# Nanobody substitutions against a TfoX N-terminal domain protein

How does a binder cover an oily patch while accommodating the charges around it? The target, a TfoX N-terminal domain-containing protein from Enterobacterales, presents phenylalanine, methionine and leucine side chains alongside several arginines. Burying nonpolar surface is generally favorable, but polar groups that lose their water need new partners.

The structures and binding changes described here are all computational predictions, unconfirmed by measurement.

Target sequence: MPVYDELTQYILDQIAPLGRFAVRRMFGCTALFHDGLMVLLIDPAGRLFLKTDADSLSRFTAAGCEPFTYTRRGADGTMKAVALSFYTLPDALLEDQEALIAWVRSAIDAAKRADHGKKRAARPPRPAAG

Starting nanobody: EVQLVESGGGLVQPGRSLTLSCAASGFTFSVSPMGWYRQAPGKQRELVAAIFEKLTEYADSVKGRFTISRDNAKNSIYLQMNSLRPEDTALYYCARLLYDSSGGEYNYWGQGTQVTVSS

Structure prediction before any mutation:
């Protein structure tokens, strides 16, 4: 069993009824994947972000959630803020497992709506050259 | 069917630059995490750079020298490689990054494009 920090392990334990999640360090964050789709990010400060789409976004904005933003250098040399399709998790959800599961399920559903071809392949093959 | 076609490799002198391209098809490109891996002879394949939406990540050995980018209109990712060193010599692979719920990584791979950095 992989060893994760306390927050990551707590979240995995709480959302276990949704099935198995893969955990990877990516992009300076801890990324959680469900069925190959990135659904949750934990940044270095321990803030949690859930995958959103046009269908789920109003729930997040109504709760005062904010997008994950990344600063990058634009073509003109100025720094530009770029928002991802991931939004903060309301803090109260960490203490309410049923609500947390519902919100993570909405992130799974948003990720599935964005992935046009992911569910058609039962298992992608190993690399064609291999 | 997923297809990934790398191009842009070649023989270059140390300190020079090279841009790799990867054309992708057979999946929803704009929402797929993508990456560049490389494999030197006798070494394990290693992640060089990854991109998802606007987030990027780099191996420590290439930070500040390599830049990954994507163009959703062309279904392509790129790797700009500057200040090339002999240790960057490798077969470079474009990859669609996939992870299953069992924690396994099962990427789709291209055939690779060779980069050789030699005086």
């Amino acid at each position: 069993m992989p060893v994760y920090d306390e927050l990551t392990q707590y979240i995995l334990d709480q959302i276990a009824p949704l099935g198995r999640f893969a955990v990877r360090r990516m992009f300076g964050c801890t990324a959680l994947f469900h069925d190959g789709l990135m659904v949750l990010l934990i940044d270095p400060a321990g803030r949690l972000f859930l995958k959103t789409d046009a269908d789920s976004l109003s729930r997040f904005t109504a709760a005062g959630c904010e997008p994950f933003t990344y600063t990058r250098r634009g073509a003109d040399g100025t720094m530009k803020a770029v928002a991802l399709s991931f939004y903060t998790l309301p803090d109260a959800l960490l203490e309410d497992q049923e609500a947390l599961i519902a919100w993570v399920r909405s992130a799974i559903d948003a990720a599935k709506r964005a992935d046009h071809g992911k569910k058609r392949a039962a298992r992608p093959p190993r690399p064609a050259a291999g | 069917e997923v297809q990934l076609v790398e191009s842009g490799g070649g023989l270059v002198q140390p300190g020079r630059s090279l841009t790799l391209s990867c054309a992708a098809s057979g999946f929803t490109f704009s929402v797929s995490p993508m990456g560049w891996y490389r494999q030197a002879p006798g070494k394990q394949r290693e992640l060089v750079a990854a991109i998802f939406e606007k987030l990027t990540e780099y191996a420590d050995s290439v930070k500040g020298r390599f830049t990954i980018s994507r163009d959703n209109a062309k279904n392509s990712i790129y790797l700009q490689m500057n200040s090339l060193r002999p240790e960057d010599t490798a077969l470079y692979y474009c990859a669609r990054l996939l992870y299953d719920s069992s924690g396994g990584e099962y990427n789709y791979w291209g055939q690779g494009t060779q980069v050789t950095v030699s005086s």

Numbering runs sequentially along each chain, without an antibody scheme. Each variant makes one substitution in the working design, the best nanobody so far, and is compared with it. CDR1, CDR2 and CDR3 are the nanobody's binding loops.

## Glu57Thr

Can threonine replace Glu57 in CDR2, which touches target Met26 and Phe27 and hydrogen-bonds to the Phe27 backbone?

The variant underperforms in silico, and the model cannot place it reliably. Threonine may be too short to reach that backbone.

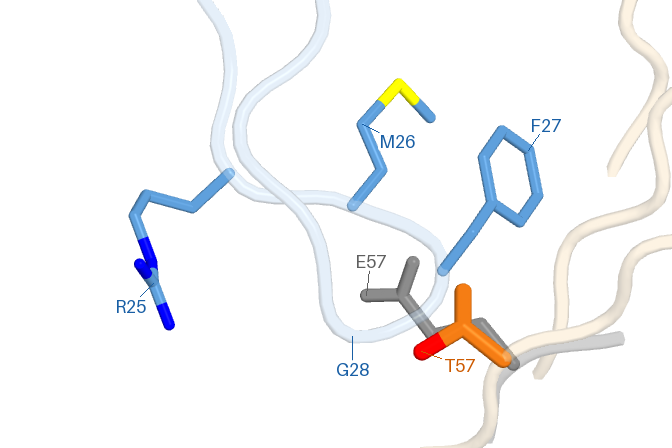
Glu57Thr near target Met26 and Phe27, with the old side chain gray, the new one orange and target residues blue. Throughout, dashed lines are the polar contacts of just the one model drawn; only those that persist from model to model count as bonds in the text.

## Lys54Ala

Lys54 in CDR2 rests against target Val82, close to the like charge of target Arg72. What does alanine do here?

Predicted affinity is higher, and Ala54 enters the working design. It keeps the Val82 contact, and its backbone hydrogen-bonds to Arg72. Relief of charge repulsion is a likely reason. Among other changes, binder Glu105 gains a salt bridge to target Arg24, while binder Tyr99 loses its backbone bond to target Gly36.

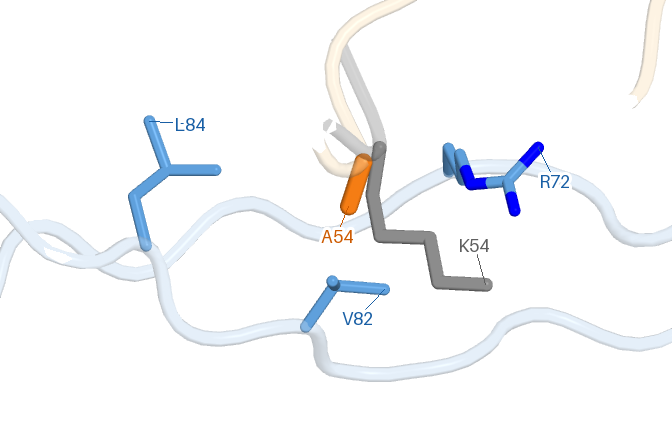
Lys54Ala with target Arg72, Val82 and Leu84.

## Leu97Phe

Leu97 in CDR3 only grazes target Met26. Does a larger phenylalanine make a difference?

The substitution is predicted to be neutral, so Leu97 stays. The ring makes fuller contact with Met26, apparently without net benefit.

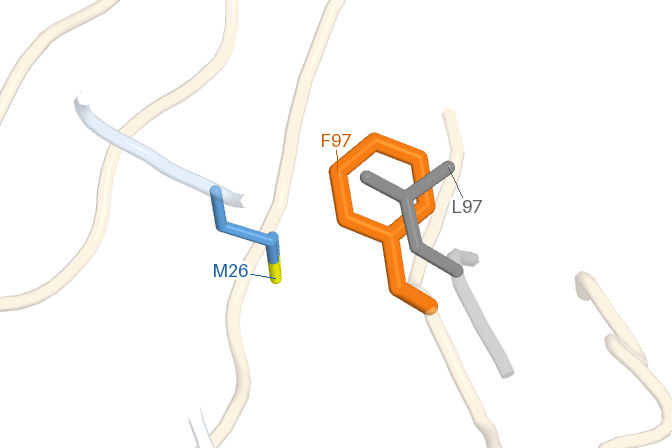
Leu97Phe beside target Met26.

## Ala54Leu

What if leucine replaces binder Ala54, which touches target Val82 and bonds through its backbone to target Arg72?

This variant is inferior by the score. The nanobody shifts, and Leu54 contacts target Tyr70 and Val82, with its backbone bond now going to Tyr70. The extra bulk may force a less favorable fit.

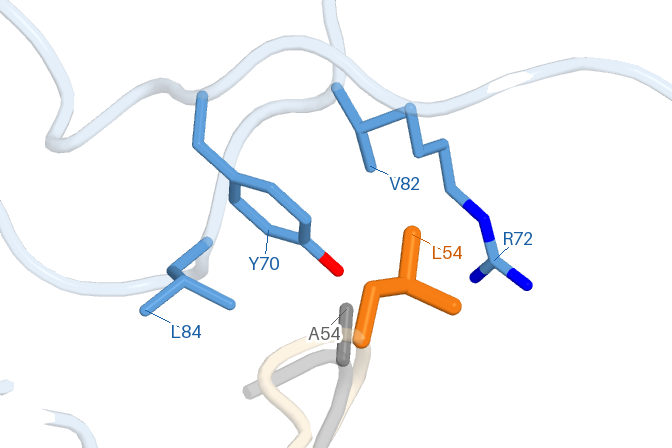
Ala54Leu with target Tyr70, Arg72 and Val82.

## Gly104Tyr

Gly104 in CDR3 has no lasting contact with the target. How does tyrosine fare in its place?

Predicted affinity is lower. Tyr104 only brushes target Arg126, and binder Tyr99 loses contact with target Met26. Replacing a flexible glycine may disturb the loop for little return.

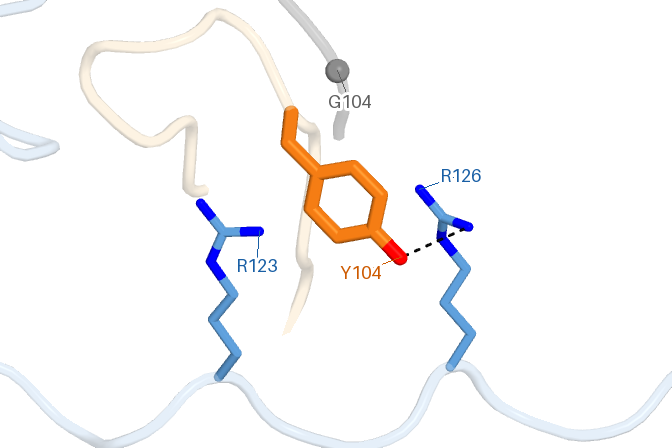
Gly104Tyr near target Arg123 and Arg126, with the old binder laid onto the new pose.

## Phe52Leu

Phe52 in CDR2 sits against target Phe27, Met38 and Phe86. What happens when its ring gives way to leucine?

The two perform about equally in silico, and the working design keeps Phe52. In a shifted pose, Leu52 reaches Phe27 and Met38 but not Phe86. Binder Ala54 and Leu55 gain backbone bonds to target Tyr70, while binder Pro33 loses contact with target Phe33. The gains and losses may cancel.

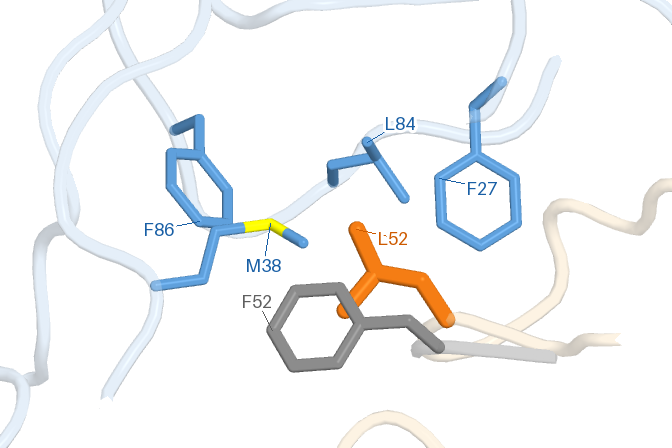
Phe52Leu among target Phe27, Met38, Leu84 and Phe86.

## Gly103Ala

The backbone of Gly103 in CDR3 hydrogen-bonds to target Arg24. Does adding alanine's methyl group matter?

By the model, this variant is less likely to bind. The pose moves and Ala103 has no stable partner, although other CDR3 residues gain contacts. Glycine may permit a backbone shape that alanine disfavors.

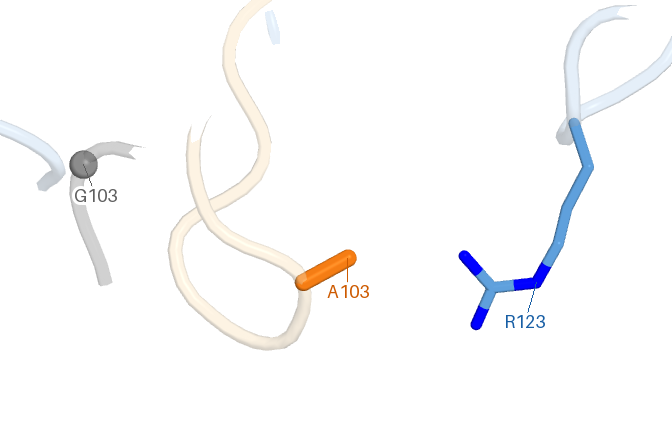
Gly103Ala and target Arg123, with the old binder laid onto the new pose.

## Leu55Phe

Leu55 in CDR2 nestles among target Phe27, Tyr70 and Leu84. How does phenylalanine suit these neighbors?

It underperforms in silico. The ring keeps those partners and adds target Leu41 and Phe68, and the shifted binder gains backbone bonds to Tyr70. The contacts do not explain the result, a reminder that touching more residues need not mean a better fit.

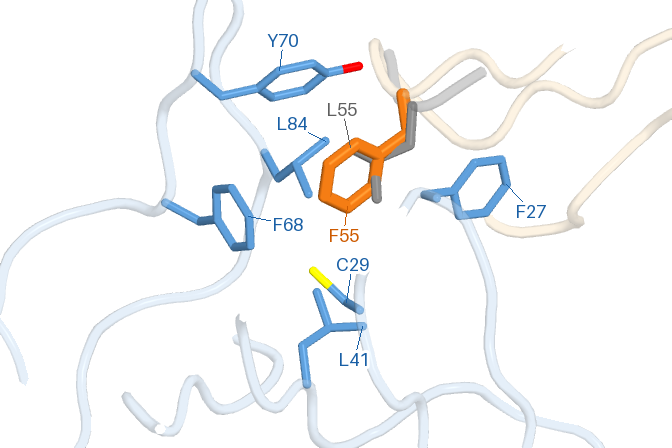
Leu55Phe with target Phe27, Leu41, Phe68, Tyr70 and Leu84.

## Leu55Arg

Could arginine take over from binder Leu55 against target Phe27, Tyr70 and Leu84?

Predicted affinity is far lower, and no dependable binding arrangement emerges. Burying a charge in this largely nonpolar patch is probably costly.

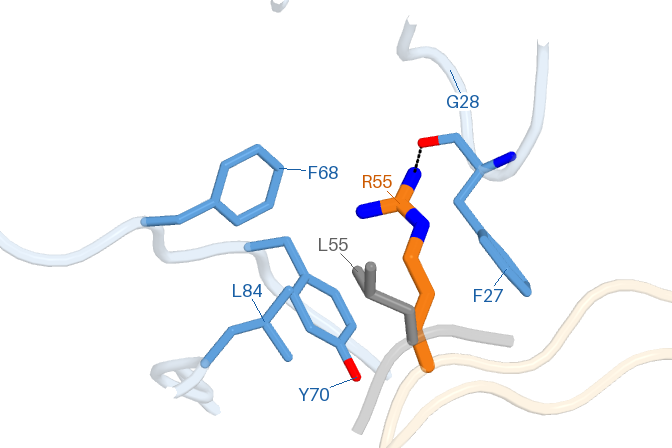
Leu55Arg near target Phe27, Tyr70 and Leu84.

## Phe52Ile

How does isoleucine compare with binder Phe52 against target Phe27, Met38 and Phe86?

It is inferior by the score. Ile52 retains these partners, but the pose shifts, adding hydrogen bonds elsewhere and separating binder Pro33 from target Phe33. Leucine lost that contact too and was neutral, so isoleucine's branching near the backbone may be the difficulty.

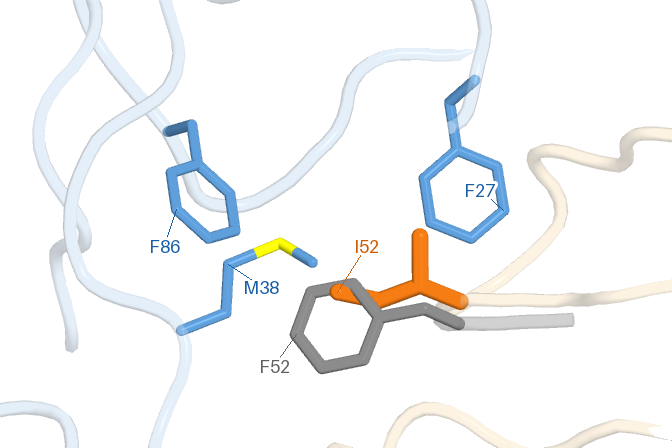
Phe52Ile among target Phe27, Met38 and Phe86.

## Glu57Phe

Binder Glu57 lies against target Phe27 and hydrogen-bonds to its backbone. What does phenylalanine bring to this position?

The substitution is predicted to be strongly deleterious, and the binder's placement becomes uncertain. A phenyl ring cannot supply the hydrogen bond. Together with the threonine variant, this suggests that both reach and polarity matter.

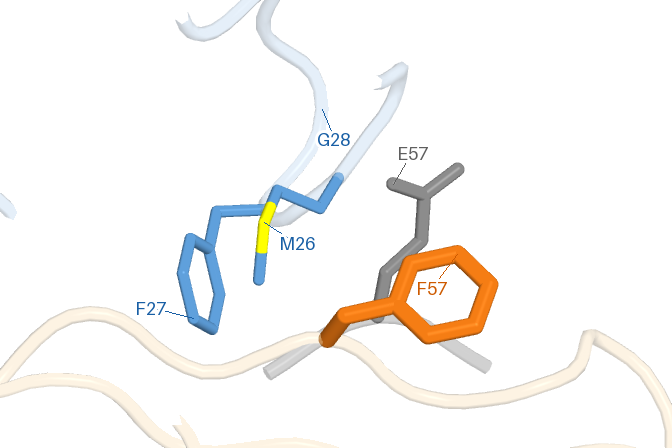
Glu57Phe beside target Met26, Phe27 and Gly28.

## Glu53Ile

Glu53 in CDR2 touches target Leu84 and hydrogen-bonds to both the backbone and side chain of target Ser85. Can isoleucine serve here?

The variant is far less likely to bind, by the model, which finds no convincing pose. Isoleucine's side chain cannot form those hydrogen bonds, which probably help anchor the loop.

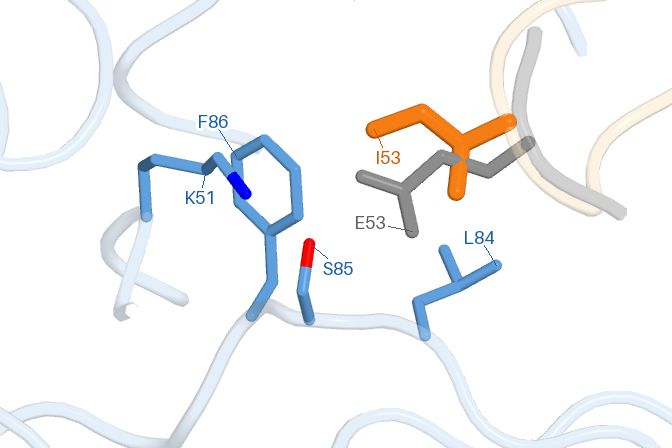
Glu53Ile near target Leu84 and Ser85, with the variant laid onto the earlier design's pose.

## Pro33Lys

Pro33 in CDR1 contacts the target's Phe33. What follows from changing the proline to lysine?

The variant underperforms by a wide margin in silico, with no trustworthy pose. Lysine's charge would probably lack a partner on this oily surface.

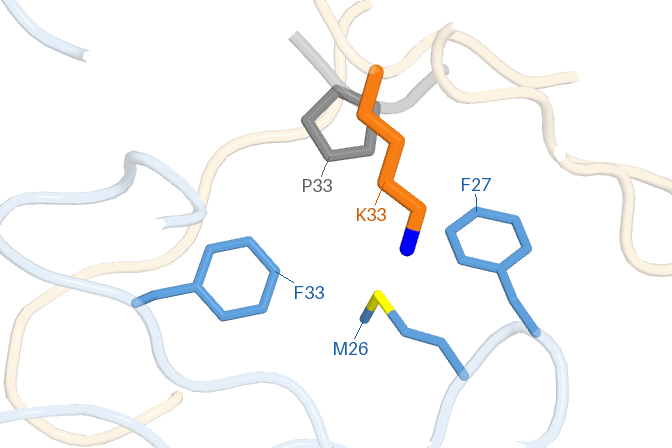
Pro33Lys with target Met26, Phe27 and Phe33.

## Pro33Leu

And if leucine replaces binder Pro33 against target Phe33?

Predicted affinity is higher, and Leu33 joins Ala54 in the working design. It spans target Met26, Phe27 and Phe33, plausibly covering nonpolar surface that proline cannot reach, without lysine's charge. As the pose shifts, binder Arg96 also gains a salt bridge to target Asp115.

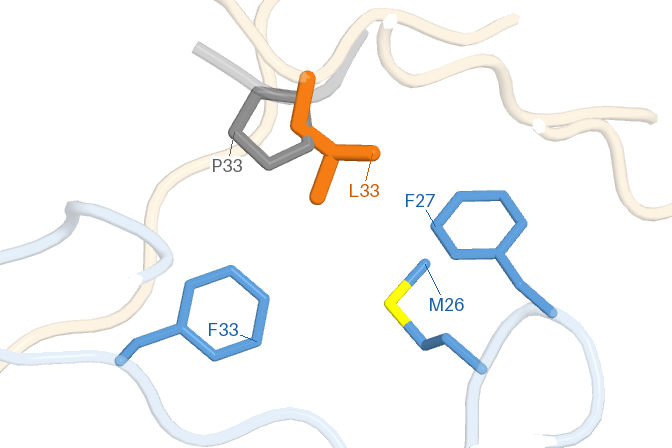
Pro33Leu with target Met26, Phe27 and Phe33.

## Ala54Pro

Binder Ala54 now leans on target Tyr70. How does the loop respond to proline?

The variant is far inferior by the score. Pro54 touches both Tyr70 and target Leu84, so its contacts offer no explanation. Proline restricts the backbone and removes its amide hydrogen, either of which might upset CDR2.

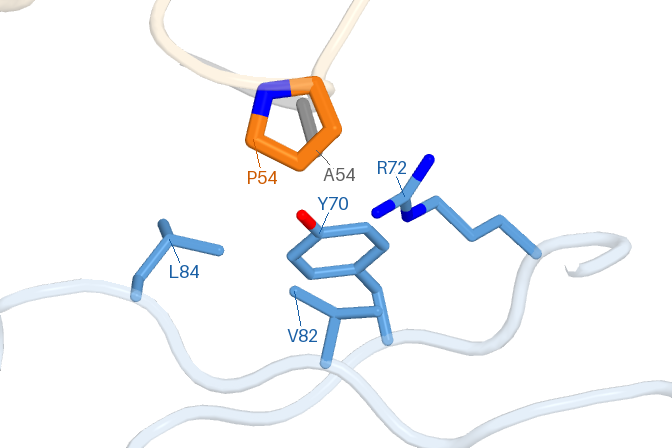
Ala54Pro near target Tyr70 and Leu84.

## Phe52Leu alongside Leu33

Binder Phe52 still meets target Phe27, Met38 and Phe86. What does leucine do here with binder Leu33 in place?

It outperforms the working design in silico and is carried forward. Leu52 keeps Phe27 and Met38 and trades Phe86 for target Leu84. In the shifted pose, binder Leu55 gains a backbone bond to target Tyr70 and binder Thr28 bonds to the backbone of target Gly117, though binder Ala50 parts from Phe27.

This substitution was neutral alongside Pro33, so its value depends on context. Because Leu33 and Leu52 both touch target Phe27, the two leucines may fit around it especially well together.

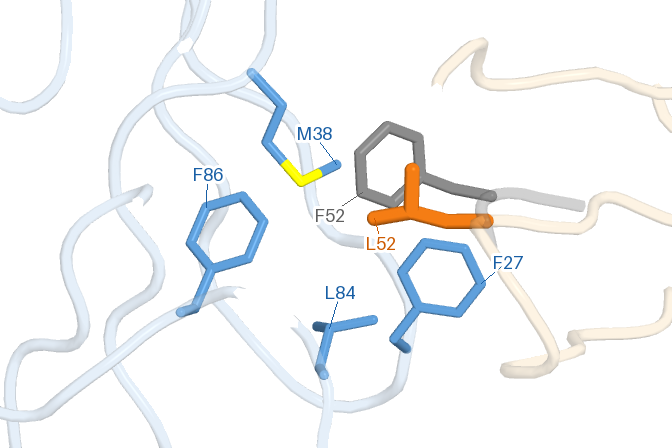
Phe52Leu with target Phe27, Met38, Leu84 and Phe86.

## Leu98Asn

Leu98 in CDR3 rests on target Gly36. How does asparagine, similar in size but polar, compare?

The substitution is predicted to be deleterious. Asn98 keeps the contact, and binder Thr28 gains a bond to the backbone of target Ala114. The contacts leave the decline unexplained, though drawing an amide out of water may carry a cost.

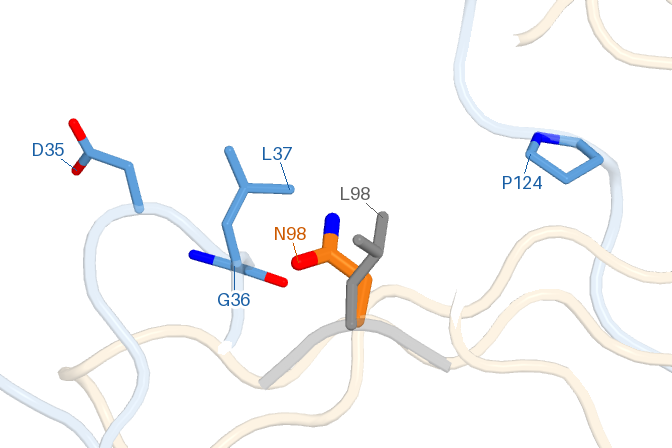
Leu98Asn near target Asp35, Gly36, Leu37 and Pro124.

## Ser102Gln

Ser102 in CDR3 makes only glancing contact with target Arg20. Does the longer glutamine change anything?

Predicted affinity is about the same, and Ser102 stays. Gln102 finds no consistent partner, and binder Thr28 loses its bond to target Gly117. This side chain probably contributes little to the interface.

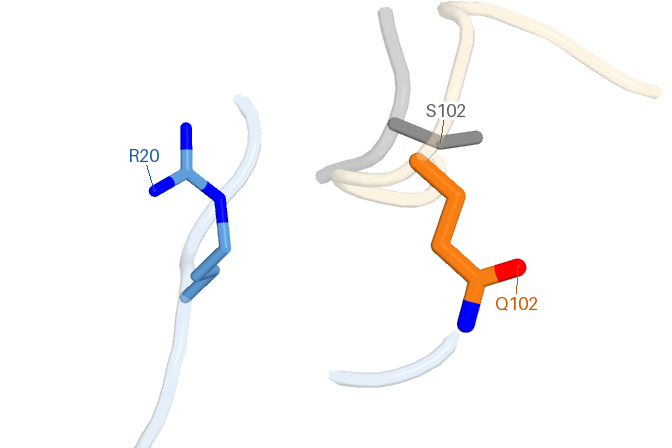
Ser102Gln beside target Arg20.

## The resulting design

The best design in the series carries Pro33Leu, Phe52Leu and Lys54Ala. Its predicted affinity is far higher than that of the starting nanobody, and its interface is modelled with confidence.

Final sequence: EVQLVESGGGLVQPGRSLTLSCAASGFTFSVSLMGWYRQAPGKQRELVAAILEALTEYADSVKGRFTISRDNAKNSIYLQMNSLRPEDTALYYCARLLYDSSGGEYNYWGQGTQVTVSS

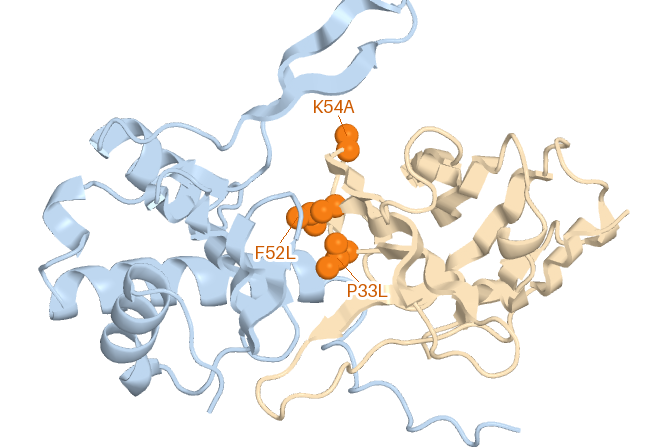
The whole final complex, with the target pale blue, the binder pale orange and side chains that differ from the start as orange spheres.

## What this target wants from a binder

The predictions favor a nonpolar center of moderate-sized side chains. Binder Leu33, Leu52 and Leu55 all meet target Phe27, and between them cover target Met26, Phe33, Met38, Tyr70 and Leu84. Leucine at binder position 52 is preferred over phenylalanine only once Leu33 is present. Position 54 does best with small, uncharged alanine.

Around that center, the model favors keeping binder Glu53 and Glu57, which hydrogen-bond to target Ser85 and the target Phe27 backbone, respectively. In CDR3 it prefers leucine at 98 and glycine at 103 and 104. The final model also has salt bridges from binder Arg96 to target Asp115 and from binder Asp100 to target Arg123, and binder Tyr99 lies against target Arg24 and Phe33, though no variant tests these positions.

The predictions argue most strongly against positive charge at binder positions 33 and 55, nonpolar replacements for either glutamate, and proline at 54. Extra bulk at 54 or 55 is also disfavored, even when it reaches more of the target.